# A nanobody against a Streptomycetaceae STAS domain

A serine on a helix, flanked by glycines and lying near a short stretch of strand, marks this site on a STAS domain-containing protein from Streptomycetaceae. The binder is a nanobody. Every structure and binding effect described here is computed, with nothing measured.

Target sequence: MTSARPAAGLGVSALAGRPGLRLWGEIGLRTSRTWAGALESLPGLGGSARCVYLELSGVTFVDVAGATALALTAQGLDGGRRIIVHRPPPSLCRTLEMFWSDLAGIEVTA

Starting nanobody: QVQLVESGGGLVQPGRSLRLSCAASGYTLNPSLVAWYRQAPGKQRELVASILAGGILVYADSVKGRFTISRDNGKNTVYLQMNSLKPEDTAVYYCNVPDKNYWGQGTQVTVSS

Predicted structure:
């Protein structure tokens, strides 16, 4: 192992008790492939459920590209389905409020 | 036309291992999103392990470090290696292609002394 590790990564695990994923770390350029894979997979993990869940309490930062990817994923959901985003970092909240304020497919919860 | 057939379940003592297999016919699993779910009596079905888009492996926290999901594309088969089994792992285990809502019939795993 090298003497220094990059500060930012992105971990992913399955949620208990509900369809979705828990993530931790940072969502940015270096982690964009992991984030994209999680987002691409998320709608299917819900099966026929109306809601799929993202637990983001361990995510400290989301860049604009990452927030955009989430918004586009929500836009692609079947009507009436939603992504429930629990405890997103302020950076994600600000980007969603600024550019995606009317998006029906996302619900943010504290 | 599409079939997912689980096998490898059974009754085992705590601490033992089982390997579940899910053979697909009528559908090519690579590079699809694939998953193992389980459902214990009286509980909701829960995601145990999945190979997500981009090859990302995810696990439920309750099985992390003990279970390993893998895919053998030559055999069109997904596996779940389950080590250090505990009584709380007792459930029917289902193979699934989430994007297509394809489900296997399930295989029973019972961990009991």
């Amino acid at each position: 192992m090298t003497s220094a590790r990059p500060a930012a990564g992105l971990g992913v695990s399955a949620l208990a008790g509900r369809p979705g994923l828990r993530l931790w770390g940072e969502i940015g350029l270096r982690t964009s492939r992991t984030w994209a894979g999680a987002l691409e997979s998320l709608p299917g993990l819900g099966g026929s459920a109306r809601c799929v869940y993202l637990e983001l309490s361990g995510v400290t930062f989301v860049d604009v590209a990452g927030a955009t990817a989430l918004a586009l994923t929500a836009q692609g959901l079947d009507g009436g389905r939603r992504i429930i985003v629990h405890r997103p970092p302020p950076s994600l909240c600000r980007t969603l409020e600024m550019f995606w304020s009317d998006l029906a497919g996302i619900e943010v919860t504290a | 036309q599409v079939q997912l057939v689980e096998s490898g379940g059974g009754l085992v003592q705590p601490g033992r291992s089982l390997r579940l297999s899910c053979a697909a016919s009528g559908y090519t699993l690579n590079p699809s999103l694939v998953a193992w779910y389980r459902q214990a009596p009286g509980k909701q079905r829960e995601l145990v392990a999945s190979i997500l888009a981009g090859g990302i492996l995810v696990y439920a926290d309750s099985v992390k470090g003990r279970f390993t999901i893998s895919r053998d594309n030559g055999k069109n088969t997904v596996y779940l290696q389950m080590n250090s089994l505990k009584p709380e792992d007792t459930a029917v285990y289902y193979c699934n292609v989430p994007d297509k809502n394809y489900w296997g019939q399930g295989t029973q795993v019972t961990v009991s002394s």

Numbering runs sequentially along each chain, without an antibody scheme. Substitutions are always in the nanobody, and each variant is built on and compared with the working design, the best so far.

At the start, the nanobody's L33, L52 and A53 surround that serine, the target's S41. The nanobody's Y59 forms a backbone hydrogen bond with target A14, and its D61 forms a salt bridge with target R22.

## The surroundings of target S41

Is the variant with L to F at position 52 and A to P at position 53 an improvement?

Result: No, it is a large predicted step backward, with no reliable binding pose. In the working design, L52 rests against target L21 and S41, while A53 hydrogen-bonds to S41 through its backbone. The ring may crowd this spot, and proline has no backbone NH to donate.

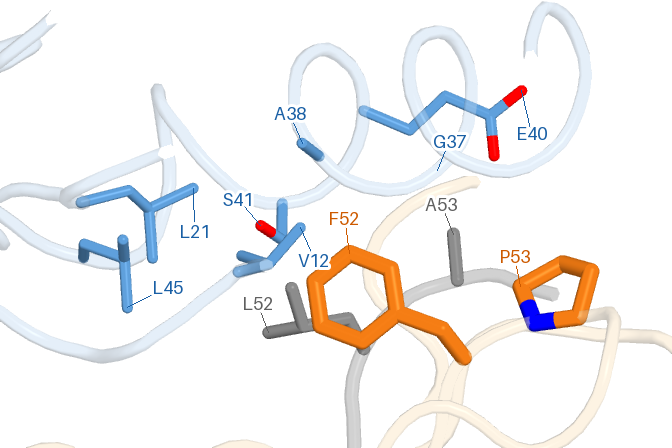
L to F at 52 and A to P at 53 near target L21, G37 and S41, with old side chains gray, new ones orange and target residues blue. The close-ups each come from a single predicted structure, whose polar contacts are dashed; the text goes by what most predictions agree on, which may be fewer bonds.

Is A to L at position 53, with V to N at position 58, bad news for binding?

Result: Yes, predicted binding suffers badly and no convincing pose emerges. The small A53 sits against target G37 and E40, where leucine may not fit. Asparagine also puts a polar group where V58 lies on target V12 and S13.

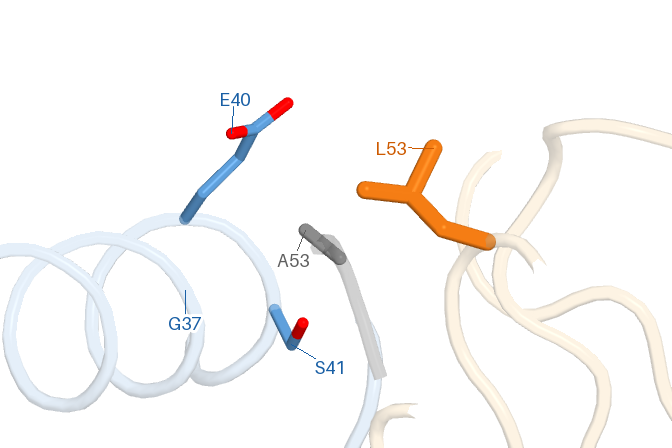
A to L at 53, overlaid on the earlier pose, beside target G37, E40 and S41.

Are L to K at position 52 and Y to K at position 59 likely to hurt the interaction?

Result: Yes, they likely hurt it severely, leaving the pose uncertain. Lysine brings a charge to where L52 meets the hydrophobic target L21, a plausible cost. Y59 bonds through its backbone, so the effect of replacing its side chain is less clear.

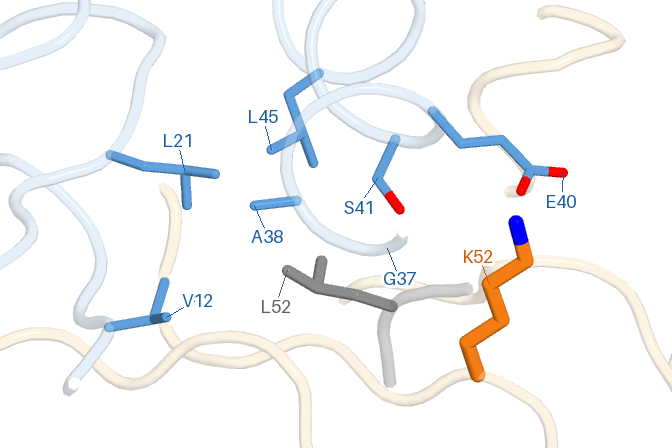
L to K at 52, overlaid on the earlier pose, near target L21, S41 and L45.

Is binding preserved with L to A at position 33 and D to E at position 99?

Result: No, it is predicted to fall sharply, without a dependable pose. The nanobody's L33 covers target S41 and L45, which alanine is probably too short to do. D99 only grazes target G44, making position 33 the likelier cause.

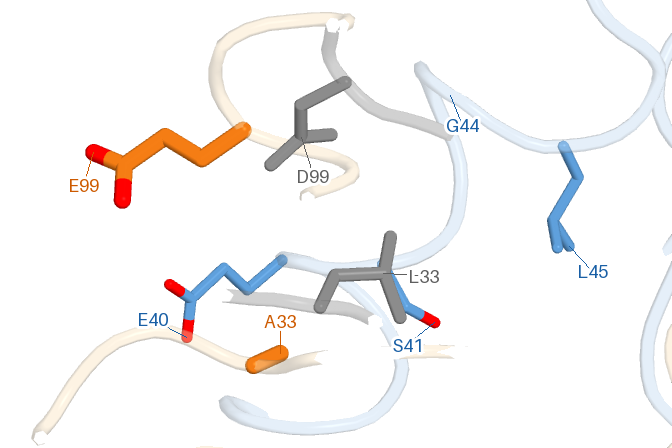
L to A at 33 and D to E at 99, with target E40, S41, G44 and L45.

## CDR2 along the helix and strand

Do A to S at position 53 and Y to L at position 59 improve on the working design?

Result: No, the prediction is far worse and gives no trustworthy pose. Serine adds a hydroxyl where the methyl of A53 fits against the target helix. Leucine could still make the backbone bond to target A14, though the tyrosine ring may help support the nanobody itself.

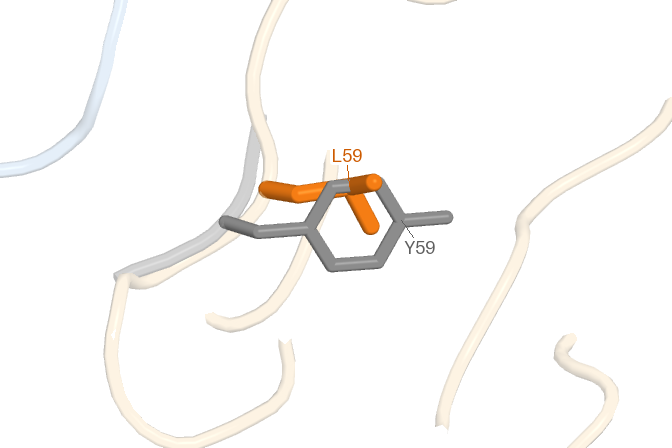
Y to L at 59, with no target residue near enough to draw.

Does A to S at position 53, paired with I to H at position 56, spell trouble?

Result: Yes, modelled binding drops steeply. S53 keeps the backbone bond to target S41 and adds another hydrogen bond, but stops packing on G37 and E40. H56 lies on target V12 and T34, whereas isoleucine covers T34 and G37. The nanobody's L52 also loses target L21, although V58 gains A14. The extra bond apparently cannot repay the lost fit.

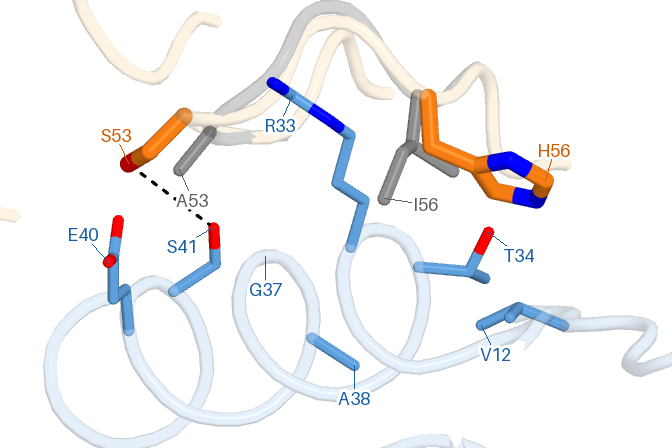
A to S at 53 and I to H at 56, near target V12, T34, G37 and S41.

Would L to Q at position 52 and D to Q at position 99 weaken the interaction?

Result: Yes, they are expected to weaken it. Q52 gives up leucine's packing on target L21 and S41 and merely brushes the helix, while Q99 makes no lasting contact. The pose shifts and A53 loses its hold, despite new hydrogen bonds from the nanobody's D61 and K64 to target S13. This suggests that leucine at 52 helps seat the loop.

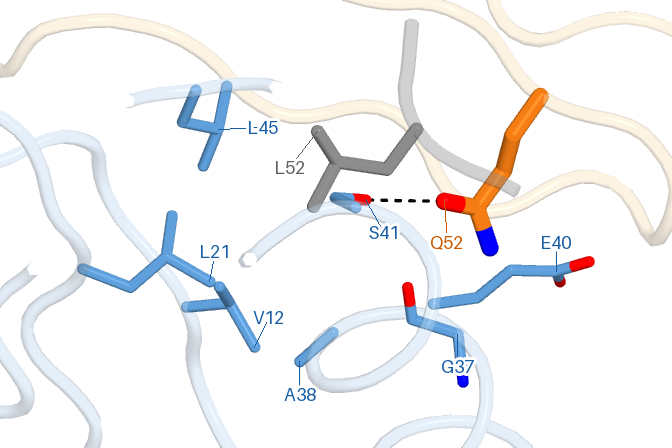
L to Q at 52, with target L21, G37, E40 and S41.

Does binding survive G to L at position 54 and I to V at position 56?

Result: It survives and is predicted to improve, so this becomes the working design. Where glycine has no steady contact, L54 lies across target R33, A36 and G37. The smaller V56 keeps target T34, V58 gains target L21, and D61 bonds to target S13. The nanobody's K64 also moves away from the like-charged target R22. Added helix coverage is a likely reason, though neither substitution is tested alone.

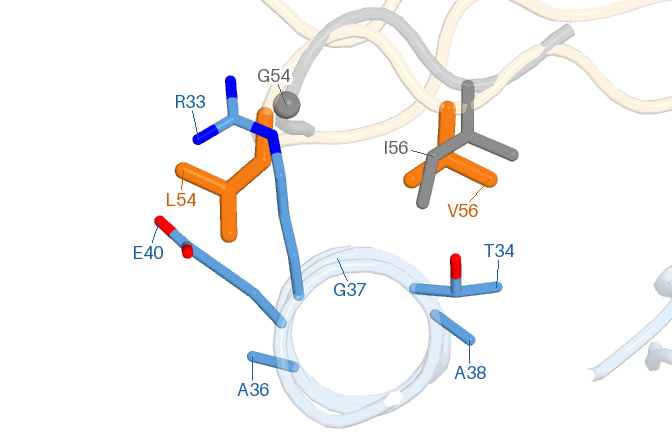
G to L at 54 and I to V at 56, beside target R33, T34, A36 and G37.

Is the variant with A to S at position 53 and P to L at position 98 a step forward?

Result: No, it is a long step back in the prediction. S53 hydrogen-bonds to target E40 but loses alanine's packing and backbone bond to S41. L98, like proline, only skims target G44 and L45, and the nanobody's L33 loses both. Serine at 53 again seems to disturb the fit.

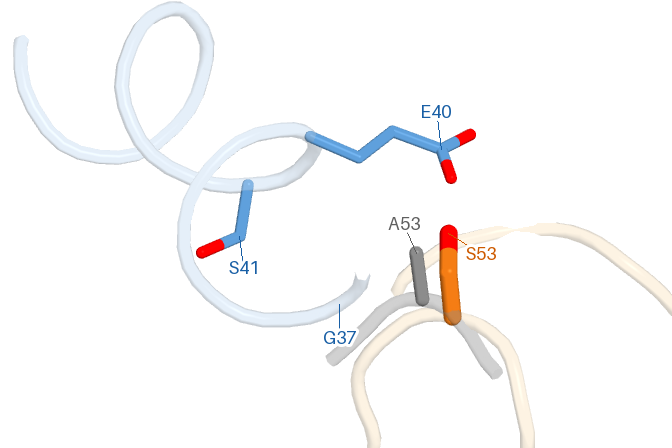
A to S at 53, with target G37, E40 and S41.

Is L to F at position 52, with V to L at position 56, bad for binding?

Result: Yes, computed binding suffers greatly and no credible pose is found. L52 fits among target L21, S41 and L45, and V56 sits on target T34. Both replacements stay hydrophobic, so size or shape is the probable problem.

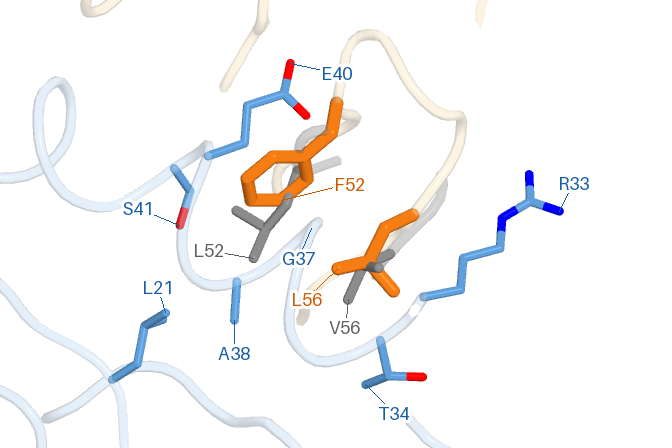
L to F at 52 and V to L at 56, near target L21, T34 and S41.

Are L to F at position 57 and Y to L at position 59 likely to do harm?

Result: Yes, heavy harm is predicted, with the pose unresolved. L57 hardly reaches target V12, and Y59 meets target A14 through its backbone. These contacts do not explain the loss.

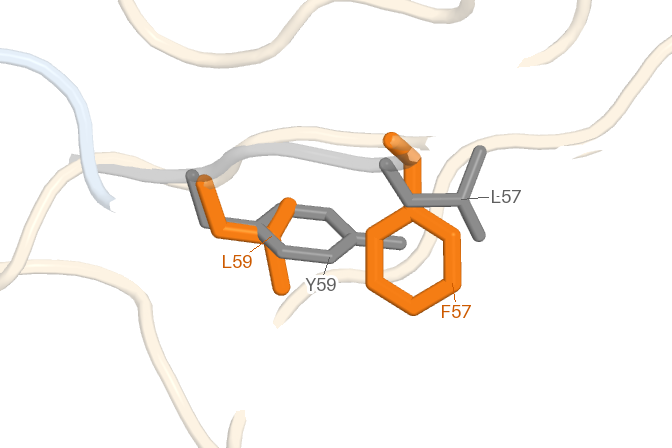
L to F at 57 and Y to L at 59, overlaid on the earlier pose, with no target residue close enough to draw.

## The helix from end to end

Is binding maintained with L to D at position 54 and D to Q at position 99?

Result: No, it is predicted to be much reduced. D54 keeps target R33 and hydrogen-bonds to T34, but abandons A36 and G37. Q99 reaches target E40 as the pose shifts, while the nanobody's L52 loses target S41 and its L33 loses G44 and L45. The new polar contacts seem a poor exchange for that packing.

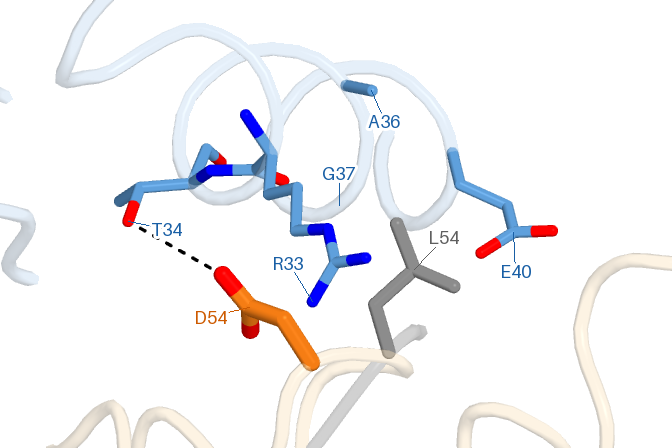
L to D at 54, with target R33, T34, A36 and G37.

Do L to S at position 33 and A to Q at position 53 make a better design?

Result: No, the predicted setback is large, with no settled pose. Serine probably cannot span target S41, G44 and L45 as leucine does, and glutamine may overfill the space that A53 occupies against target G37 and E40.

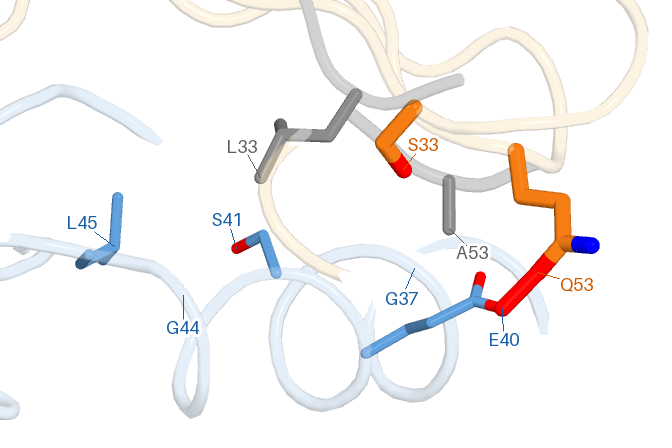
L to S at 33 and A to Q at 53, near target G37, E40, S41 and L45.

Is L to Q at position 33, with P to L at position 98, bad news?

Result: No, it is good news: predicted binding rises, and both carry forward. Q33 stays against target S41 and adds a hydrogen bond to it. L98 now packs on target G44 and L45, taking over surface from the former L33. The two may work as a pair, since L98 only skims that surface in the earlier variant carrying L33 and S53. The gain comes despite K64 returning near target R22.

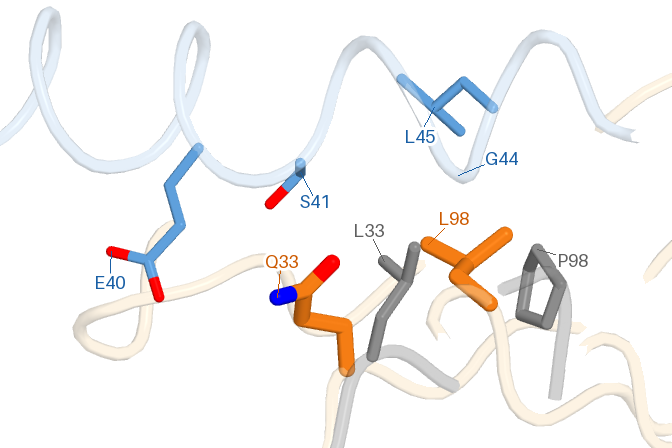
L to Q at 33 and P to L at 98, with target E40, S41, G44 and L45.

Would P to G at position 31 and L to I at position 98 hurt the interaction?

Result: No, they should help, and this becomes the working design. Position 31 has no steady target contact either way, I98 covers target G44 and L45 as leucine does, and the nanobody's L52 loses L45. The contacts leave the gain unexplained.

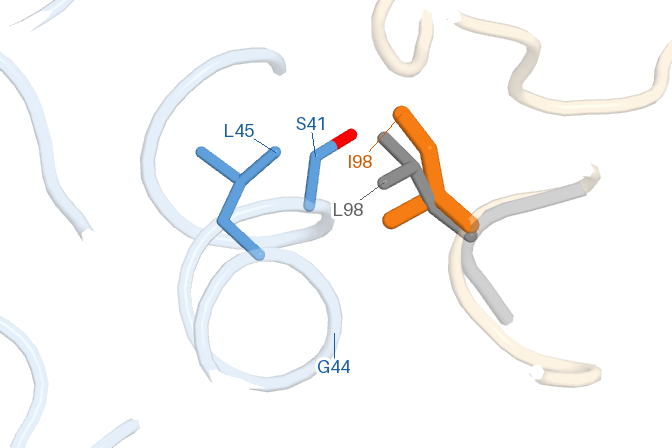
L to I at 98, beside target S41, G44 and L45.

Is binding preserved with L to K at position 52 and L to F at position 54?

Result: No, it falls far in the prediction, and no reliable pose remains. Lysine again brings charge to the spot by target L21. Phenylalanine may also fit poorly where L54 lies on target R33, A36 and G37 and bonds to R33 through its backbone.

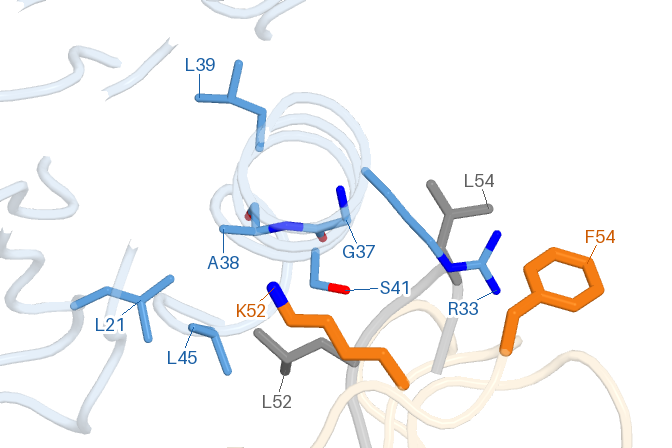
L to K at 52 and L to F at 54, overlaid on the earlier pose, near target L21, R33, G37 and S41.

## The whole interface

The best design carries G31, Q33, L54, V56 and I98. Its predicted binding is far better than that of the start, and its interface is modelled with confidence.

Final nanobody: QVQLVESGGGLVQPGRSLRLSCAASGYTLNGSQVAWYRQAPGKQRELVASILALGVLVYADSVKGRFTISRDNGKNTVYLQMNSLKPEDTAVYYCNVIDKNYWGQGTQVTVSS

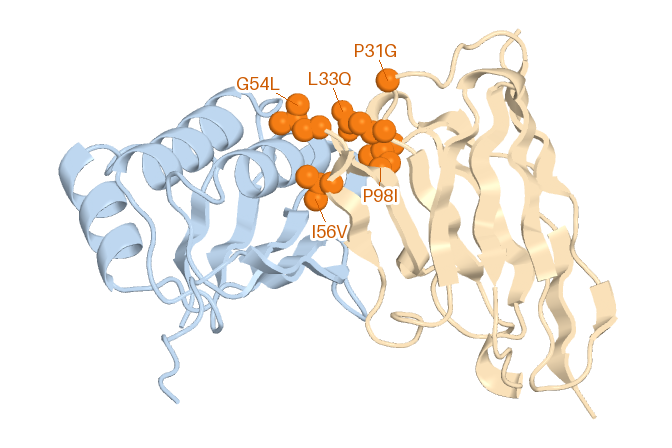
The final complex, with the target pale blue, the nanobody pale orange and side chains that differ from the start as orange spheres.

The predictions favor compact, mostly aliphatic side chains along the target helix. Nanobody L52 bridges target L21 and S41, A53 fits against G37 and E40, L54 covers R33, A36 and G37, and V56 rests on T34. Glutamine at 33 supplies a hydrogen bond to target S41, alongside isoleucine at 98 on G44 and L45. On the strand side, the favored design keeps V58 against target V12 to A14 and L21, the backbone bond from Y59 to A14, and the salt bridge from D61 to R22.

Substitutions come in pairs, so individual blame is uncertain. Still, the predictions argue against aromatic or polar residues at 52, replacing A53 or Y59, very short side chains at 33, and aspartate or phenylalanine at 54. New hydrogen bonds look most useful when the surrounding packing survives.